# Binder design against an IrrE N-terminal-like domain-containing protein

Target sequence: MLVTYFNSNKAERSLIDKALVFAKEQLLPKVRKLEIDVIMKNNMKSDGFVDVDIDDNRYFTLRIKKSQDTDDLITTIFHEFTHIMQSVKGQDIFAPSDVDYLERDYEIEAFTMQEKLLLDFKAQSDIIIV

Starting binder: QKLSKGERKAKREAELKAFTERHKRRAAEVIELIKAVAGNDEKAINRFLKWAAQGFNDRVEQIRAQ

Predicted complex (target, then binder):
């Protein structure tokens, strides 16, 4: 897994890198090629957003809202990585849908998975940033 | 085939009521899924509720703009 960071400080990169490695091992352990651009942004409506490259379905752009507390930041990473996993497995999470937002099973899966991964990450690691 | 101003207002109000009822029911179901993973963790539930509240407000604005 190759990760490139934009608009981040050293503490953010260190924390996000550990979360991404953990999520990769839990969700996509057999995937060899995975590239992620991580872009920290101040002005986002959502806490996170992920896109897949139109030419490479193993290349993702992960946009993360700055100024999240440590647990929320880690949880956002796990939420968006669940979408990376769904995309890698062939689920179309980027197409417009007439399905109401609470009926979108891919979002509901991401909300449950983010909490499972947060608990497992904390149990494996004592890395906590306040 | 064209609805009057009063009929369009009534249609929007009925749609809003139906959406609100579906939202409450579905959000409760999702909270139970989260509890199955994380228990009664208030922070976990509130992370979902923040997203659900934003989606609720966005949909209300869409219905009112019809």
């Amino acid at each position: 897994m190759l990760v490139t960071y934009f608009n981040s400080n050293k503490a953010e990169r260190s924390l996000i890198d550990k979360a991404l490695v953990f999520a990769k091992e839990q969700l996509l352990p057999k995937v060899r090629k995975l590239e992620i651009d991580v872009i920290m942004k101040n002005n986002m409506k959502s806490d996170g957003f992920v896109d897949v490259d139109i030419d490479d379905n193993r290349y993702f752009t992960l946009r993360i809202k700055k100024s999240q507390d440590t647990d929320d930041l880690i949880t956002t990473i796990f939420h968006e990585f669940t979408h990376i996993m769904q995309s890698v497995k062939g689920q179309d999470i980027f197409a417009p849908s007439d399905v109401d937002y609470l009926e979108r099973d891919y979002e509901i899966e991401a909300f449950t998975m983010q909490e499972k991964l947060l608990l497992d990450f904390k149990a494996q690691s004592d890395i906590i940033i306040v | 085939q064209k609805l009057s101003k009063g009929e369009r207002k009534a249609k929007r109000e009925a749609e809003l009521k139906a959406f609100t009822e579906r939202h409450k029911r579905r959000a409760a179901e999702v909270i139970e899924l989260i509890k199955a993973v994380a228990g009664n963790d208030e922070k976990a539930i509130n992370r979902f509720l923040k997203w659900a509240a934003q989606g609720f407000n966005d949909r209300v604005e869409q219905i009112r703009a019809q």

No experimental measurements are used here: all structures and binding effects are computational predictions.

## Mutant 1

Are the binder changes F to Y at position 19, A to K at 44 and W to I at 51 expected to enhance or reduce affinity?

They are expected to reduce it sharply, so the starting binder remains the best design so far. Originally, F19 in helix 1 rests on target Y101, while in helix 2, A44 meets target E115 and W51 covers target Y101, L102, E107 and F111. Isoleucine may be too small for that surface, but the mutant has no reliable pose to check.

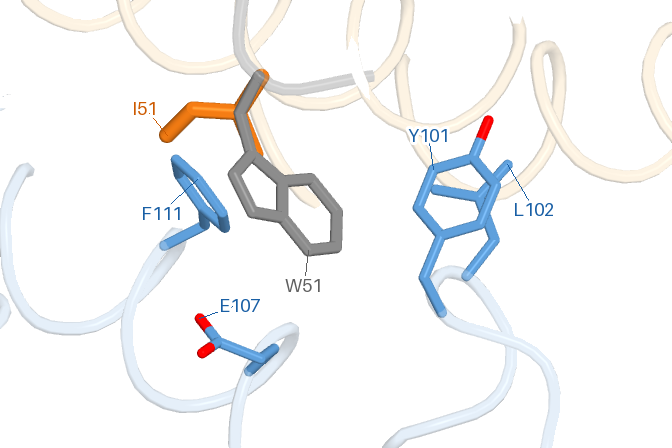
W to I at position 51, overlaid on the earlier pose near target Y101, L102 and F111, with the old side chain gray, the new one orange and target residues blue. The close-ups each come from a single predicted structure, whose polar contacts are dashed; the description keeps to bonds found in a majority of the models.

## Mutant 2

What would you expect R to S at position 26 and K to Y at 50 to do to binding?

Probably weaken it greatly, with no dependable pose. Binder R26 hydrogen-bonds to target L102's backbone and pairs with target D105, while binder K50 pairs with target D47. Both replacements remove positive charge facing acidic residues, a plausible cause.

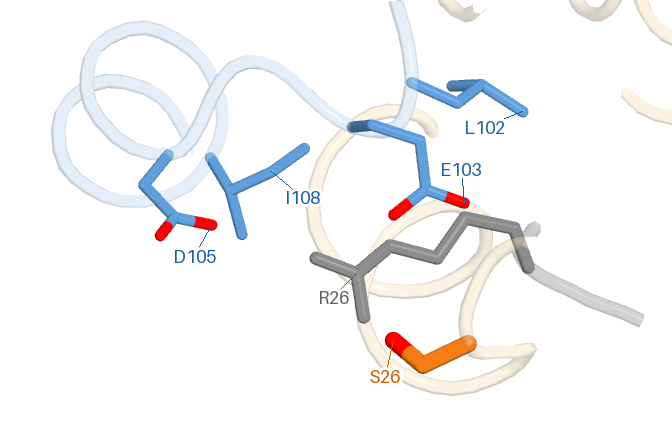
R to S at position 26, overlaid on the earlier pose near target L102, E103 and D105.

## Mutant 3

With K to E at position 24 and W to R at 51, how does binding compare with the best design so far?

It is predicted to be tighter, and both changes are kept. Binder R51 gives up tryptophan's contacts with target Y101, L102 and E107, but still lies against F111, hydrogen-bonds to H79 and forms a salt bridge with E80. Arginine's long stem and charged tip seem suited to this mixed surface. Position 24 makes no lasting contact either way, though its contribution cannot be separated.

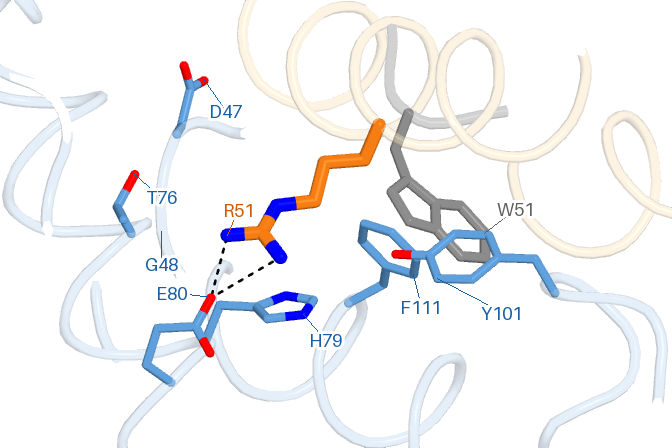
W to R at position 51, with target H79, E80, Y101 and F111.

## Mutant 4

Are F to S at position 19, A to P at 28 and A to K at 36 bad news for binding?

No, predicted binding rises, and this becomes the best design so far. In helix 1, binder F19 merely leans on target D100, whereas S19 hydrogen-bonds to it, arguably a better match for a carboxylate. Binder R59 also gains a salt bridge with target D100, and binder R51 a hydrogen bond to target G48's backbone. Positions 28 and 36 have no persistent contacts, and proline usually strains helices, so the interface does not explain their role.

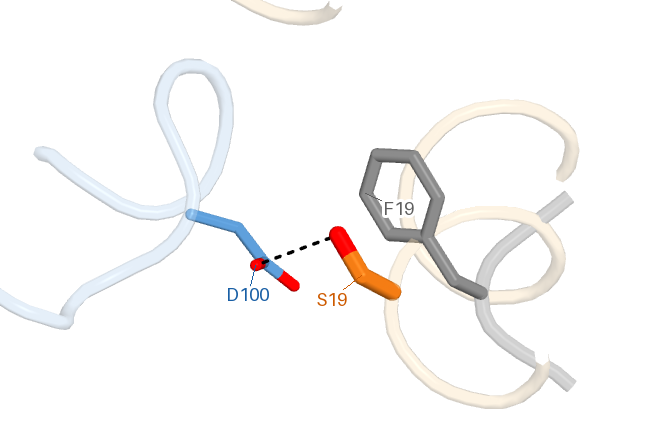
F to S at position 19, with target D100.

## Mutant 5

What do V to I at position 30, E to Q at 42 and Q to R at 62 do to the interaction?

They loosen it in the model and are dropped. Binder I30 keeps valine's contact with target I108 and adds L102. Binder R62 hydrogen-bonds to target S97, whose backbone Q62 held, and position 42 stays out of steady contact. These contacts do not explain the decline.

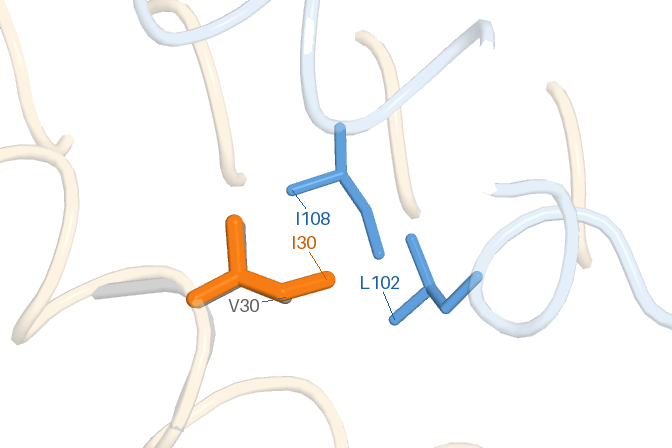
V to I at position 30, with target L102 and I108.

## Mutant 6

Would A to V at position 38, R to F at 47 and F to L at 48 be a step backward?

Yes, predicted binding worsens greatly, and no pose is trustworthy. Phenylalanine cannot replace binder R47's salt bridges with target D72 and E115. Leucine may cover target L102 and F111 less well than binder F48, and valine adds bulk where binder A38 grazes target E115 and L119.

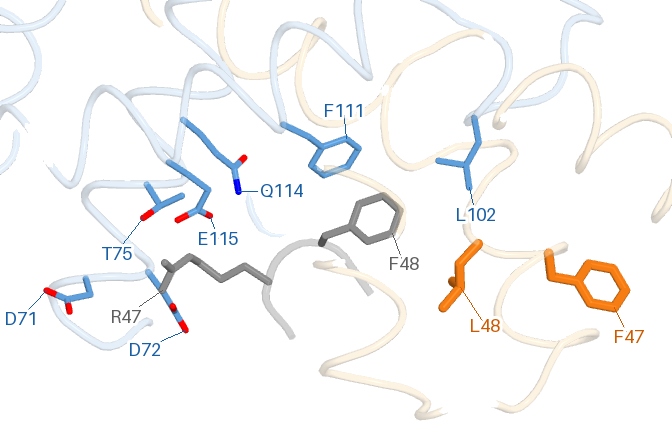
R to F at position 47 and F to L at 48, overlaid on the earlier pose near target D72, L102, F111 and E115.

## Mutant 7

Are F to N at position 48 and F to Y at 56 expected to enhance or reduce affinity?

A large reduction is expected, with the pose unresolved. Binder F56 only brushes target Y101, so the likelier cause is polar asparagine at 48 facing hydrophobic target L102 and F111.

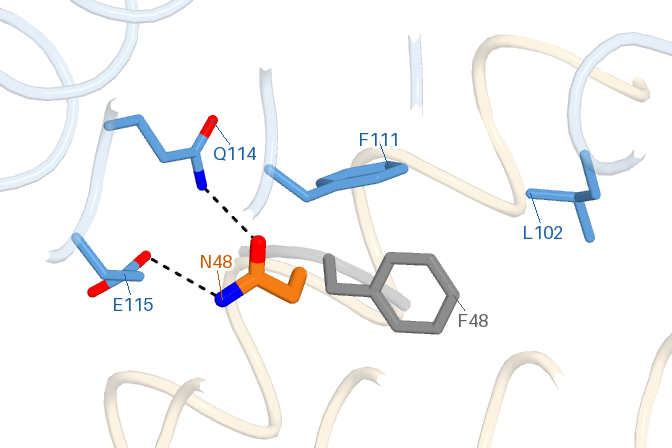
F to N at position 48, with target L102 and F111.

## Mutant 8

What would you expect from V to F at position 37, F to W at 48 and Q to E at 54?

Probably much weaker binding. Binder F37 meets target T112 instead of E115 and K116, and binder W48 keeps target F111 but loses L102. Binder Q54 lies against target K45 and S46, whereas E54 sits near target D47, where like charges presumably repel.

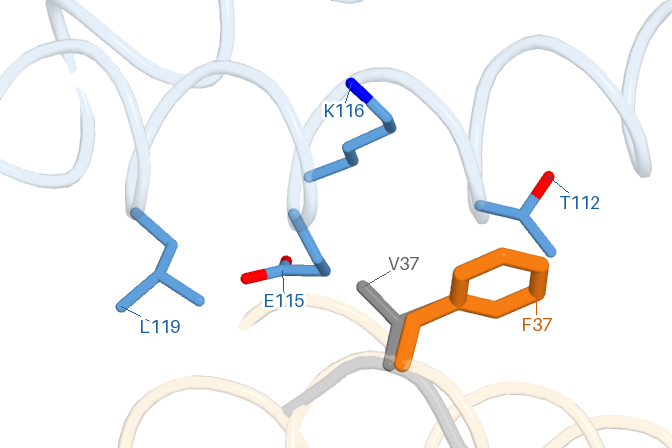
V to F at position 37, with target T112, E115 and K116.

## Mutant 9

How does the mutant with K to D at position 50 and Q to L at 62 compare with the best design so far?

It is predicted to bind far more weakly, without a credible pose. Aspartate reverses the charge that pairs with target D47, and leucine's side chain cannot make glutamine's hydrogen bond to target S97's backbone. Either could matter.

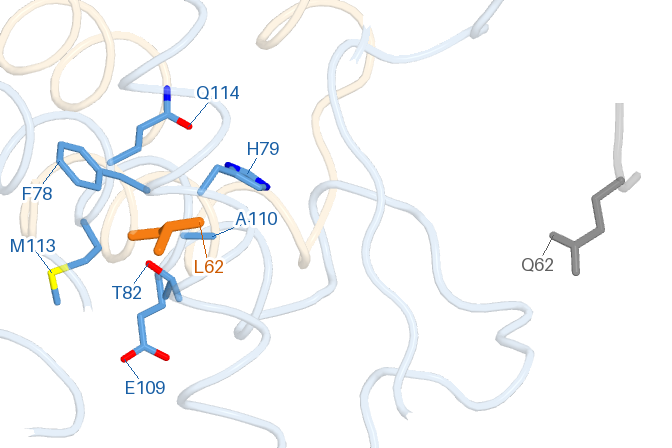
Q to L at position 62, overlaid on the earlier pose with target F78, H79, E109 and M113.

## Mutant 10

Are S to E at position 19, V to I at 30 and A to G at 52 bad news?

Yes, computed binding suffers badly. Binder E19 replaces the hydrogen bond to target D100 with a likely repulsion. Glycine at 52 loses alanine's contact with target L102 and may destabilize helix 2. Binder I30 reaches target L102 and F111 as well as I108, but the extra packing does not rescue the mutant.

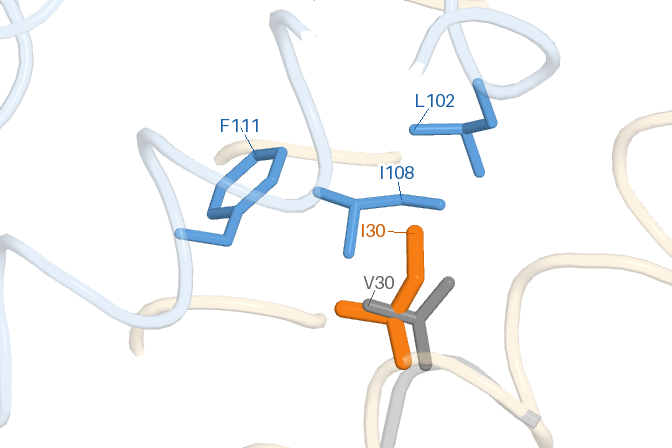
V to I at position 30, with target L102, I108 and F111.

## Mutant 11

What do F to W at position 48 and E to Q at 61 do to the interaction?

They are predicted to loosen it considerably. Binder W48 still contacts target L102 and F111, but binder R51 loses its hydrogen bond to target G48, as in mutant 8. The larger ring may shift helix 2. Binder Q61 also trades a salt bridge with target K45 for a hydrogen bond, although binder D58 picks up that pairing.

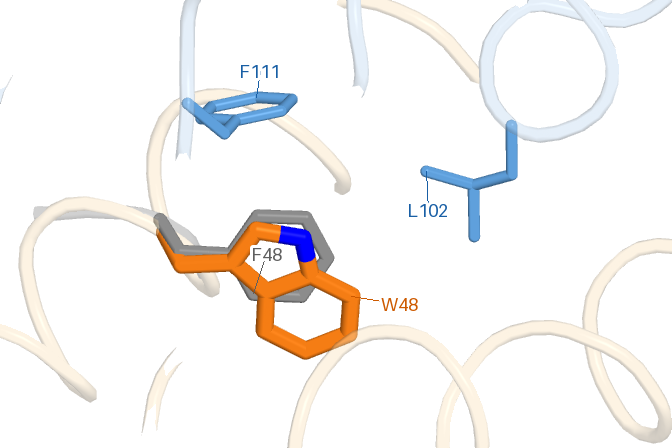
F to W at position 48, with target L102 and F111.

## Mutant 12

Would A to S at position 44, R to Y at 51 and G to S at 55 be a step backward?

Yes, a large one by prediction. Binder S44 gains a hydrogen bond to target E115, and binder S55 presses on target Y101, which glycine only skims. Binder Y51 lies against target Y101 and F111 but abandons G48, H79 and E80. Losing arginine's polar contacts probably outweighs the gains.

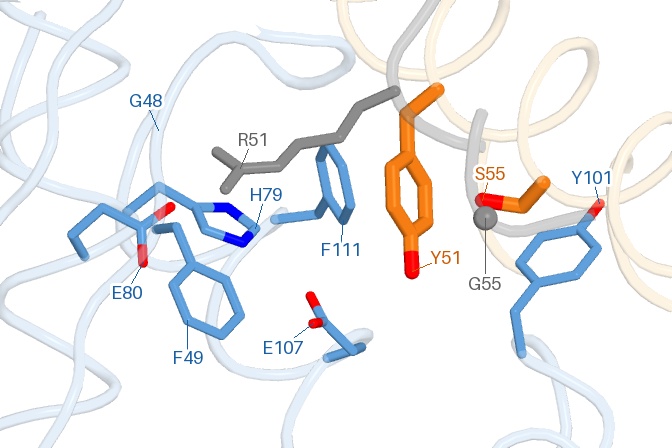
R to Y at position 51 and G to S at 55, with target H79, E80, Y101 and F111.

## Mutant 13

Are R to Q at position 22 and V to I at 37 expected to enhance or reduce affinity?

They are expected to reduce it. Binder Q22 hydrogen-bonds to target D100's backbone in place of arginine's salt bridge, and binder R59 loses its bridge to that residue too. Binder I37 adds target T112 to valine's contacts, so weaker charge pairing seems the likelier cause.

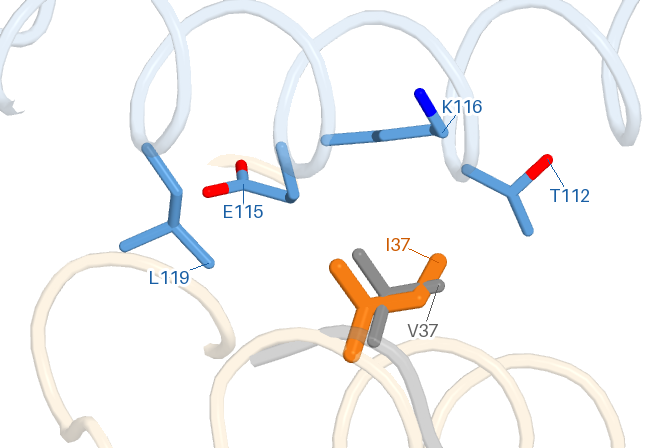
V to I at position 37, with target T112, E115 and K116.

## Mutant 14

What would you expect from V to A at position 30, A to L at 44 and R to W at 51?

Probably a steep loss of binding, with no convincing pose. Alanine offers target I108 less surface, leucine may crowd target E115, and restoring tryptophan removes the charge that pairs with target E80.

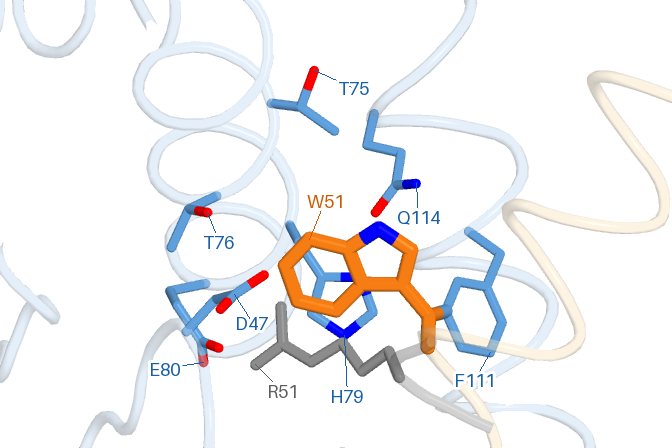
R to W at position 51, with target H79, E80 and F111.

## Mutant 15

With R to I at position 47 and F to L at 56, how does binding compare with the best design so far?

It is modelled as far weaker, and the pose is uncertain. Binder F56 hardly contacts the target, so suspicion falls on position 47. As in mutant 6, a hydrophobic side chain cannot pair with target D72 and E115.

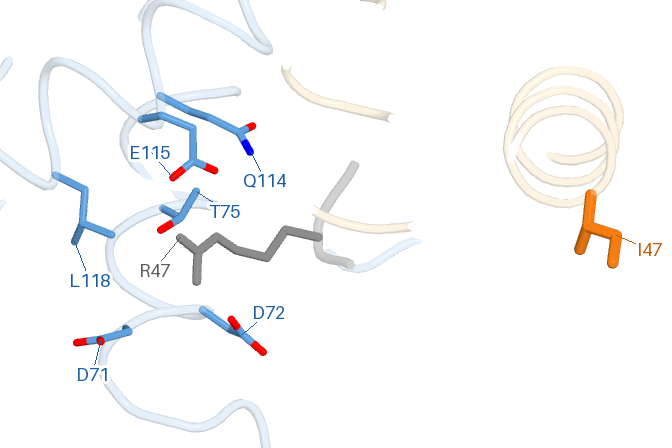
R to I at position 47, overlaid on the earlier pose near target D72, T75 and E115.

## Mutant 16

Are A to M at position 44, R to Y at 59 and E to L at 61 bad news?

Yes, predicted binding falls steeply, leaving no reliable pose. The changes remove the charges that link binder R59 to target D100 and binder E61 to target K45. Methionine also adds bulk beside target E115. Any of these could contribute.

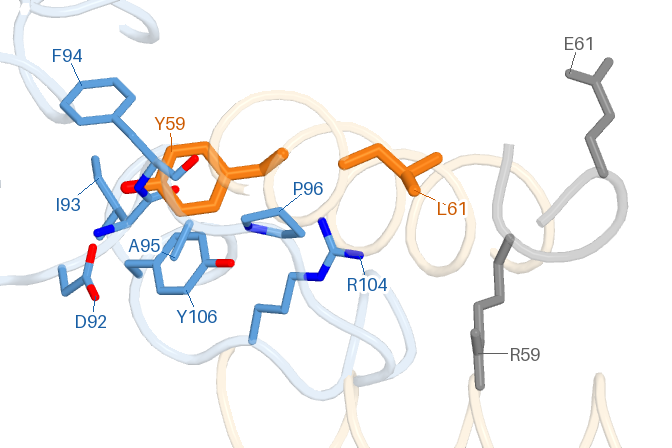
R to Y at position 59 and E to L at 61, overlaid on the earlier pose with target F94, P96, R104 and Y106.

## What the predictions favor

The best design is mutant 4, predicted with a confident interface and far stronger binding than the start. It carries F to S at position 19, K to E at 24, A to P at 28, A to K at 36 and W to R at 51.

Final binder: QKLSKGERKAKREAELKASTERHERRAPEVIELIKKVAGNDEKAINRFLKRAAQGFNDRVEQIRAQ

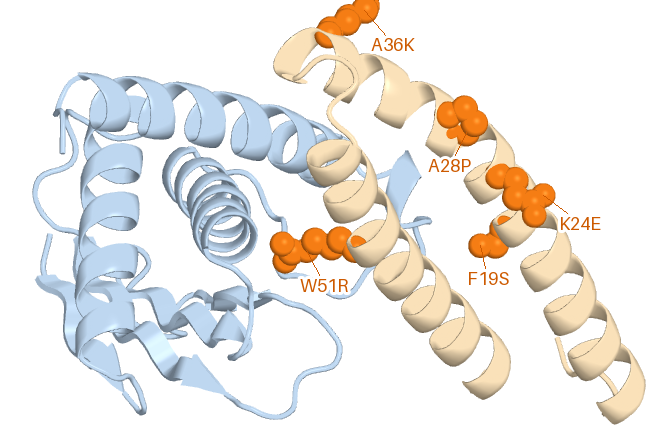
The final complex, with the target pale blue, the binder pale orange and side chains that differ from the start as orange spheres.

The predictions favor a compact hydrophobic center: binder F48 and A52 against target L102, F48 also against F111, and binder V30 against target I108. Around it they favor positive side chains facing the target's acids: binder R47 for D72 and E115, R51 for E80, K50 for D47, and R22 and R59 for D100. Binder S19, R26 and Q62 supply hydrogen bonds, and binder E61 pairs with target K45.

They disfavor removing those charges, placing acids near target D47 or D100, replacing binder F48, and enlarging binder V30, V37 or A44. Since every change is tested alongside others, these preferences for individual positions remain inferences.